# Side-chain substitutions in a nanobody directed at a bacterial ACT domain

The site on this bacterial ACT domain-containing protein posed a mixed chemical problem. Its β-strands presented hydrophobic side chains alongside polar backbone groups, with charged loops and a helix close by. A binder had to cover the nonpolar surface without stranding polar groups away from water.

All structures and binding effects described here were computed rather than measured.

Target sequence: MPRGNMIFFTNDDKPGVIGGIGTVLGKCNVNIAGMHLGRERQGGRALALLLVDDPVRTEVIEQVRKLANILSAKVVRV

Starting nanobody: QVQLQESGGGLVQAGGSLRLSCAASGQTDSIDLIGWFRQAPGKEREFVALISLGFDFTYYADSVQGRFTISRDNAETTVYLQMNSLKPEDTAVYYCAAVEFDPDKIYVEFDYWGQGTQVTVSS

A model of the two together, with the target as the first chain:
Amino acid sequence: MPRGNMIFFTNDDKPGVIGGIGTVLGKCNVNIAGMHLGRERQGGRALALLLVDDPVRTEVIEQVRKLANILSAKVVRV
Amino acid sequence: QVQLQESGGGLVQAGGSLRLSCAASGQTDSIDLIGWFRQAPGKEREFVALISLGFDFTYYADSVQGRFTISRDNAETTVYLQMNSLKPEDTAVYYCAAVEFDPDKIYVEFDYWGQGTQVTVSS
Repeated sequence: MPRGNMIFFTNDDKPGVIGGIGTVLGKCNVNIAGMHLGRERQGGRALALLLVDDPVRTEVIEQVRKLANILSAKVVRV
Repeated sequence: QVQLQESGGGLVQAGGSLRLSCAASGQTDSIDLIGWFRQAPGKEREFVALISLGFDFTYYADSVQGRFTISRDNAETTVYLQMNSLKPEDTAVYYCAAVEFDPDKIYVEFDYWGQGTQVTVSS
């Protein structure tokens, strides 16, 4: 069972996008318990699921949403 | 309005297999995530697996990884859970659930739930 929240990101599948997300989360001291990646069935976009230990503040998600090539970022409560 | 209906539950011996179905109907255009959850007597509901309808993406709880497979029908909004190598601890009511994505919201939940289907694994 996942602990904490699931964070879903969708993005253009370009070099450096996942690294940018990691940098924002690292600067905000978000501990990532797991990461899983997928691709759009048709369209060349990507999805990332991040499992985090603690609830992520809205400000952190807003910073991720501002990164280049990020199309959406959402917290799904399980 | 979205309606979810599970089917395929039943009684099976340990080591056996079952396939559950989750049929979604109604206004399903904004549904992107469908998941399976289960609840055993006296326990809290727990996450089993999820699938994104728009992406080639699935994710599984550790307890079912490698034994269960979530998939979908390309032509319809029907999601399947193939359960192999079943164990008595897999005994539970299984529920499918869906998230309606609102592009402006940061926090979303599984708001739509089916009524559940019983899976019983005997030793």

Residues are numbered sequentially along each chain, not by an antibody scheme. Each trial made one substitution in the parent, the best nanobody design up to that point.

## 1. Glu109 to Asn

Glu109, in CDR3, only grazed target Arg77. With Asn in its place, predicted binding appeared unaffected, and the parent was kept. Asn109 was equally peripheral, although binder Val108 lost its backbone hydrogen bond to target Arg77. The negative charge probably contributed little.

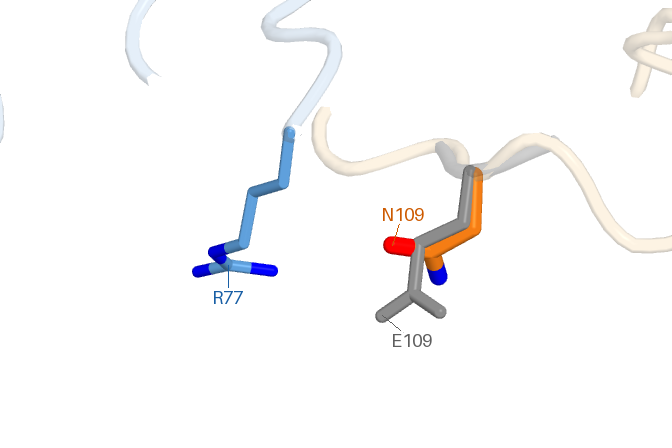
Glu109 to Asn beside target Arg77, with the old side chain gray, the new one orange and target residues blue. The close-ups each come from a single predicted structure, whose polar contacts are dashed; the text counts only contacts that most of the models share.

## 2. Val108 to Ala

Val108, in CDR3, lay against target Val76 and formed backbone hydrogen bonds with target Val75 and Arg77. The Ala variant was predicted to bind about as tightly as the parent and was not adopted. Ala108 kept only the bond to Val75, while binder Asp56 gained a salt bridge with target Arg41. The backbone may have mattered more here than the side chain.

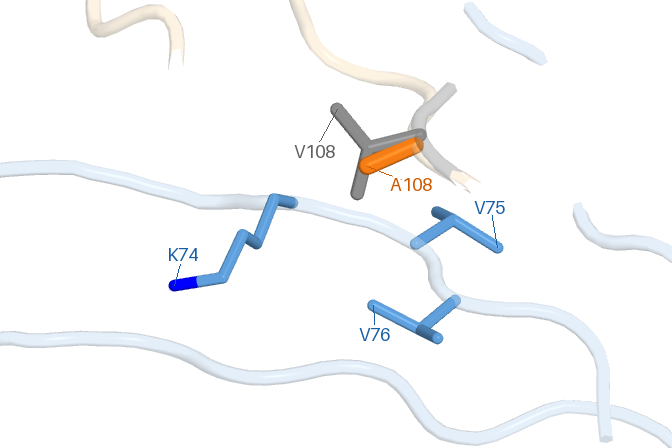
Val108 to Ala, with target Lys74, Val75 and Val76.

## 3. Leu50 to Gln

Leu50, in CDR2, rested on target Met6 and Phe8. The change to Gln seemed to hurt predicted binding severely and was discarded. No reliable binding geometry emerged. A polar amide on this hydrophobic patch would probably shed water without finding hydrogen-bond partners.

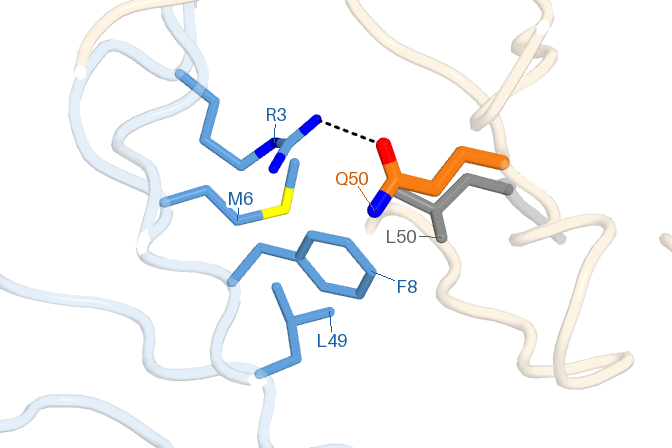
Leu50 to Gln, with target Met6, Phe8 and Leu49.

## 4. Gly54 to Asp

Gly54, in CDR2, sat at the fringe of target Glu40 and Arg41. Predicted binding improved after substitution with Asp, and this variant became the parent. Asp54 formed a backbone-to-backbone hydrogen bond with target Arg41, while binder Phe101 lost contact with target Lys74. The new bond did not involve the carboxylate, so any benefit from the side chain was probably indirect.

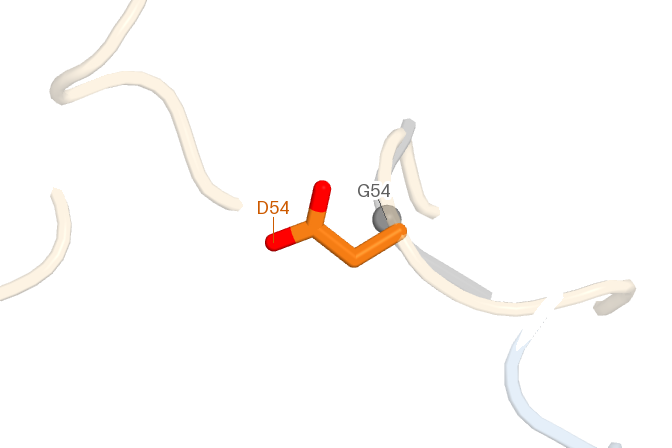
Gly54 to Asp, with no target residue close enough to be drawn.

## 5. Tyr107 to Gly

Tyr107, in CDR3, contacted target Thr58, Val75 and Arg77 and was hydrogen-bonded to target Val56 and Thr58. With Gly there, predicted binding appeared diminished, and Tyr was retained. Gly107 only brushed the target strand from Lys74 to Val76. Binder Ile106 also lost its backbone bond to target Val75, and new contacts elsewhere in CDR3 did not compensate. The ring had probably helped seat the loop.

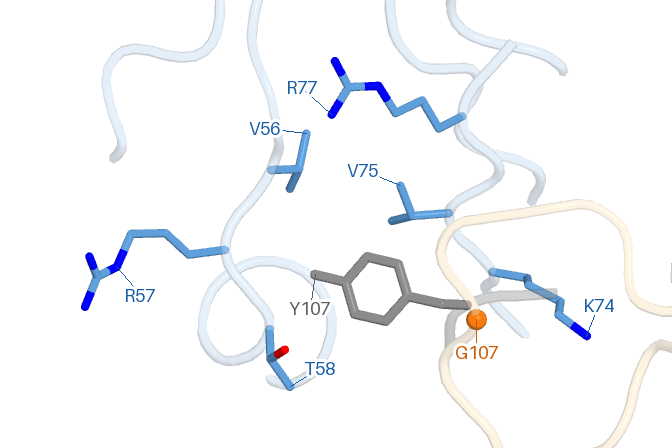
Tyr107 to Gly, with target Val56, Thr58, Val75 and Arg77.

## 6. Phe57 to Tyr

Phe57, in CDR2, covered target Phe8, His36, Leu37, Gly38, Leu47 and Leu49. The Tyr variant was predicted to bind less tightly than the parent and was set aside. Tyr57 reached only His36, Leu47 and Leu49, and binder Asp56 lost its backbone bond with target Arg39. The added hydroxyl was probably too bulky or too polar for this largely hydrophobic surface.

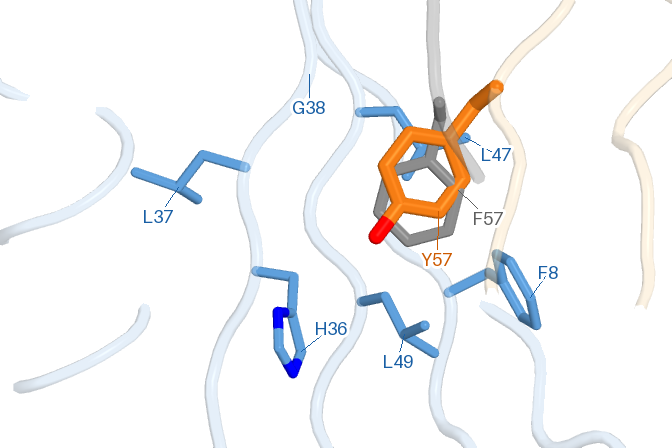
Phe57 to Tyr, with target Phe8, His36, Leu37, Gly38, Leu47 and Leu49.

## 7. Tyr59 to Phe

Tyr59, in CDR2, lay across target Met6, His36, Leu49 and Leu51. The change to Phe seemed to hurt predicted binding and was not kept. Phe59 touched the same residues, although distant binder Lys105 lost a backbone hydrogen bond to target Arg65. The local contacts did not explain why the hydroxyl mattered.

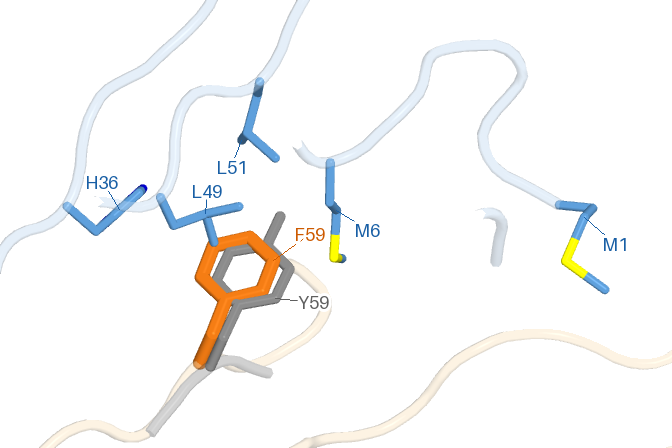
Tyr59 to Phe, with target Met6, His36, Leu49 and Leu51.

## 8. Phe57 to Ser

Phe57, which spanned the target sheet around Phe8, Leu47 and Leu49, was next replaced with Ser. Predicted binding deteriorated sharply, and the parent stood. The variant could not be placed on the target with confidence. A small polar side chain presumably left too much hydrophobic surface uncovered.

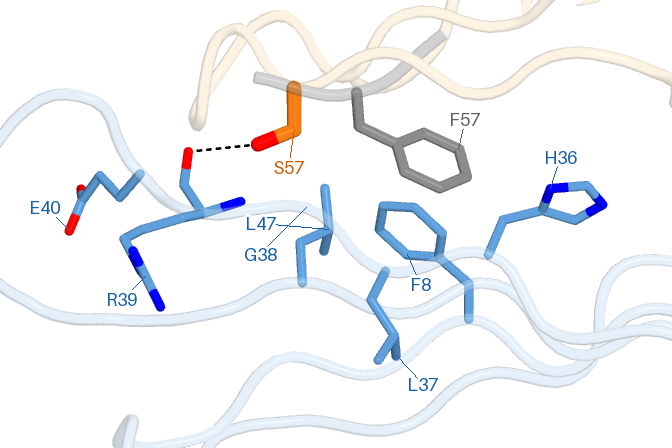
Phe57 to Ser, with target Phe8, His36, Leu37, Gly38 and Leu47.

## 9. Asp54 to Lys

Asp54 contacted target Arg41 through a backbone hydrogen bond. In the presence of Lys, predicted binding appeared diminished, so Asp stayed. The bond survived, but binder Phe57 lost contact with target Phe8, and binder Asp32 lost a salt bridge to target Lys74 as CDR3 gained contacts there. A positive charge may have been unfavorable near target Arg41 and Arg45.

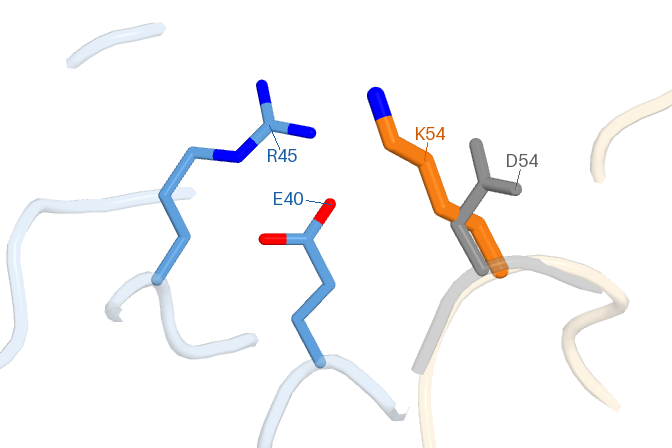
Asp54 to Lys, with target Glu40 and Arg45.

## 10. Phe57 to Leu

Phe57, still resting on target Phe8, His36 to Gly38, Leu47 and Leu49, was changed to Leu. This variant was predicted to bind more tightly and became the parent. Leu57 kept all of those contacts except Phe8. Taken with the Tyr and Ser results, this suggested a preference for a substantial nonpolar side chain, with branched Leu perhaps fitting more easily than a rigid ring.

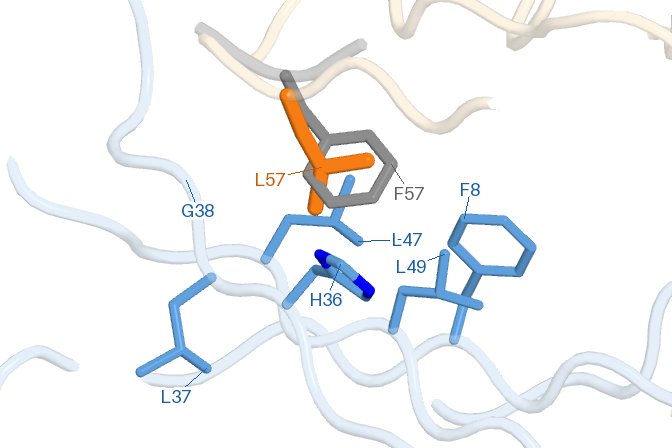
Phe57 to Leu, with target Phe8, His36, Leu37, Gly38, Leu47 and Leu49.

## 11. Val99 to Leu

Val99, in CDR3, scarcely reached target Val76. The change to Leu seemed to help predicted binding and was carried forward. Leu99 made full contact with Val76, and binder Phe101 settled against target Phe8 and Lys74. The longer side chain probably closed a hydrophobic gap, outweighing the loss of CDR3 contacts with target Arg65 and of the salt bridge from binder Asp32.

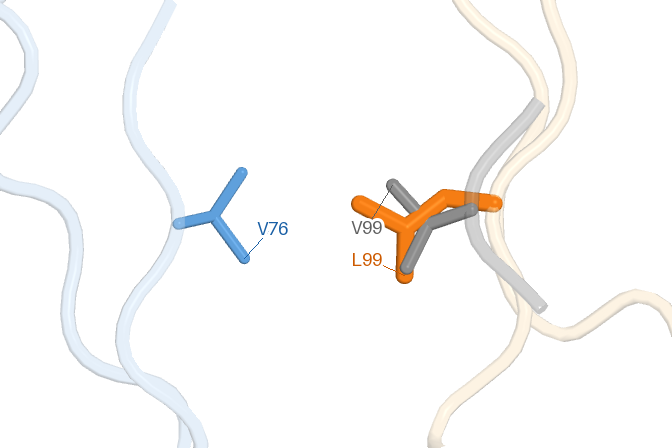
Val99 to Leu, with target Val76.

## 12. Tyr59 to Phe

Tyr59, still touching target Met6, His36, Leu49 and Leu51, was replaced with Phe in the updated parent. Predicted binding deteriorated markedly, and Tyr was retained. The nanobody shifted on the target: Phe59 left Met6 and Leu51 for Leu47, and binder Leu53 and Asp54 lost their hydrogen bonds to target Arg41. The hydroxyl may have helped orient the ring, although no hydrogen bond from it to the target was identified.

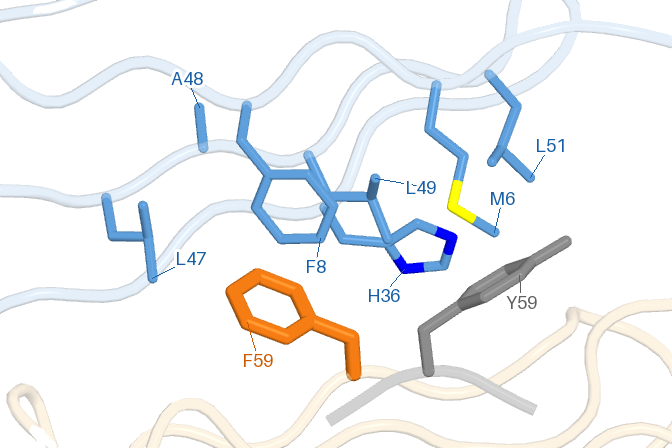
Tyr59 to Phe, with target Met6, His36, Leu47, Leu49 and Leu51.

## 13. Asp54 to Gly

Asp54, whose backbone was bonded to target Arg41, was returned to Gly. Predicted binding appeared unaffected, and the parent kept Asp. Gly54 made the same backbone bond. With Leu57 and Leu99 present, the loop apparently held its position without Asp, suggesting that the gain in trial 4 depended on the surrounding sequence.

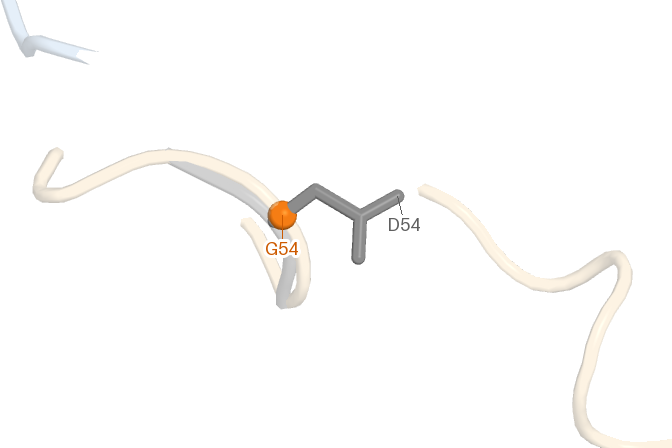
Asp54 to Gly, with no target residue near enough to be shown.

## 14. Phe55 to Glu

Phe55, in CDR2, nestled among target Thr10, Arg39, Glu40, Arg45, Ala46 and Leu47, with a backbone hydrogen bond to target Arg41. The Glu variant was predicted to bind far less tightly and was discarded. Glu55 kept its packing only with Leu47 and brought a like charge close to Glu40, while the CDR2 bonds to Arg41 disappeared. Loss of the ring probably unseated the loop, with repulsion a possible further cost.

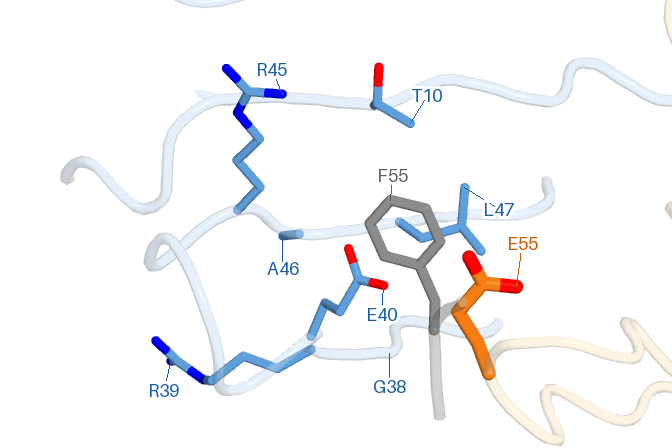
Phe55 to Glu, with target Thr10, Arg39, Glu40, Arg45, Ala46 and Leu47.

## 15. Leu50 to Lys

Leu50, which still covered target Met6 and Phe8, was replaced with Lys. The change seemed to hurt predicted binding severely and was not adopted. As with Gln, no dependable model of the complex resulted. Burying a charged amine against these nonpolar residues was probably too costly.

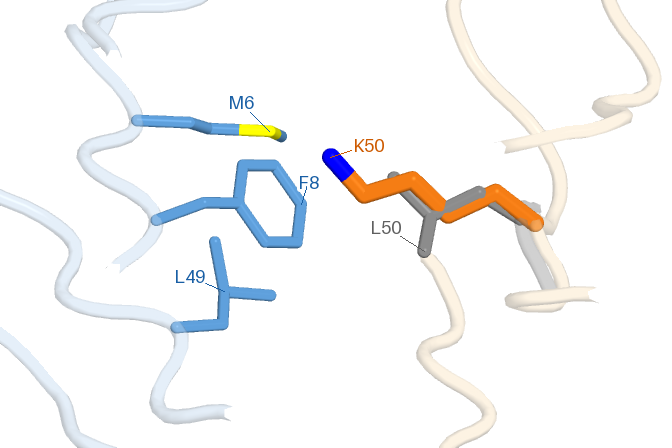
Leu50 to Lys, with target Met6, Phe8 and Leu49.

## 16. Phe101 to Val

Phe101, in CDR3, bridged target Phe8 and Lys74. Predicted binding deteriorated after substitution with Val, and Phe was kept. Val101 lost Phe8 and only skimmed Lys74. Although hydrophobic, it was probably too short to span the gap.

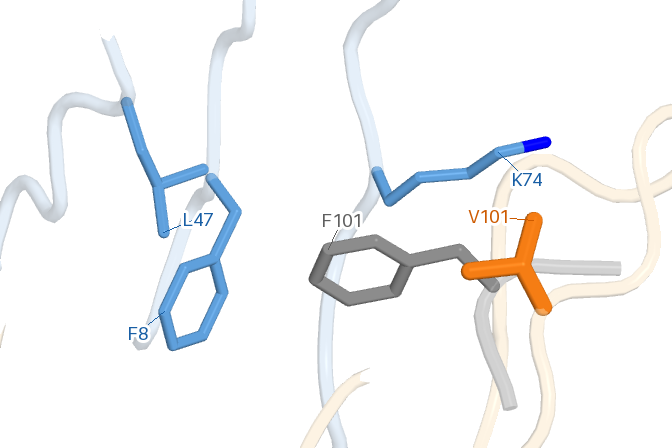
Phe101 to Val, with target Phe8, Leu47 and Lys74.

## 17. Phe55 to Gln

Phe55, in its pocket between target Thr10, Arg39, Glu40 and Arg45 to Leu47, was changed to Gln. Predicted binding appeared greatly diminished, and the parent was retained. Gln55 touched only Glu40 and Leu47, and the CDR2 bonds to target Arg41 were again lost. Because neutral Gln fared poorly as well as Glu, the missing ring was a likelier cause than charge alone.

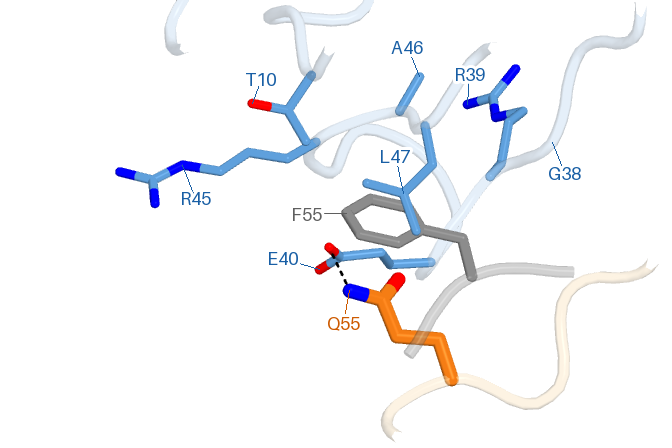
Phe55 to Gln, with target Thr10, Arg39, Glu40, Arg45, Ala46 and Leu47.

## Final design and requirements of the site

The best design, from trial 11, carried Gly54 to Asp, Phe57 to Leu and Val99 to Leu. It was predicted to bind far better than the starting nanobody, with a confidently modelled interface.

Final sequence: QVQLQESGGGLVQAGGSLRLSCAASGQTDSIDLIGWFRQAPGKEREFVALISLDFDLTYYADSVQGRFTISRDNAETTVYLQMNSLKPEDTAVYYCAALEFDPDKIYVEFDYWGQGTQVTVSS

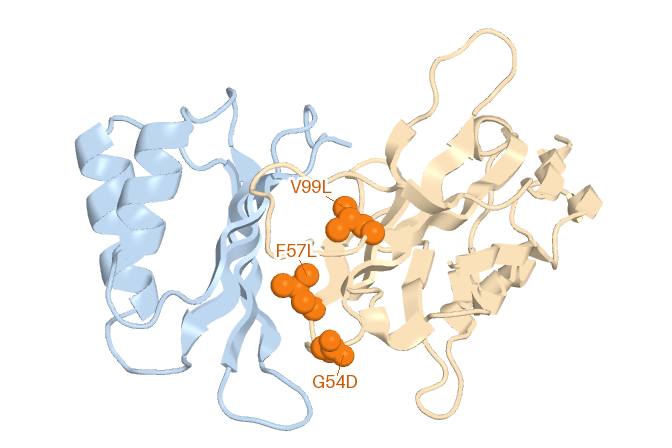
The final complex, with the target pale blue, the binder pale orange and the side chains that differ from the start as orange spheres.

The predictions favored hydrophobic coverage of the target sheet by CDR2: Leu50 on target Met6 and Phe8, Phe55 in the pocket beside target Leu47, and Leu57 over target Leu47 and Leu49. Position 59 preferred Tyr to Phe in both backgrounds tested. In CDR3, they favored side chains with enough reach: Leu99 to target Val76, Phe101 to target Phe8 and Lys74, and Tyr107 to target Thr58 and Val75. Backbone hydrogen bonds to target Arg39, Arg41 and Val75 bordered this core. Framework Phe37 and Phe47 added nonpolar contacts but were not varied.

The models tolerated Ala108, Asn109 and, in the final background, Gly54. They disfavored polar or charged side chains at binder positions 50, 55 and 57, Lys at 54, and truncation at 101 or 107.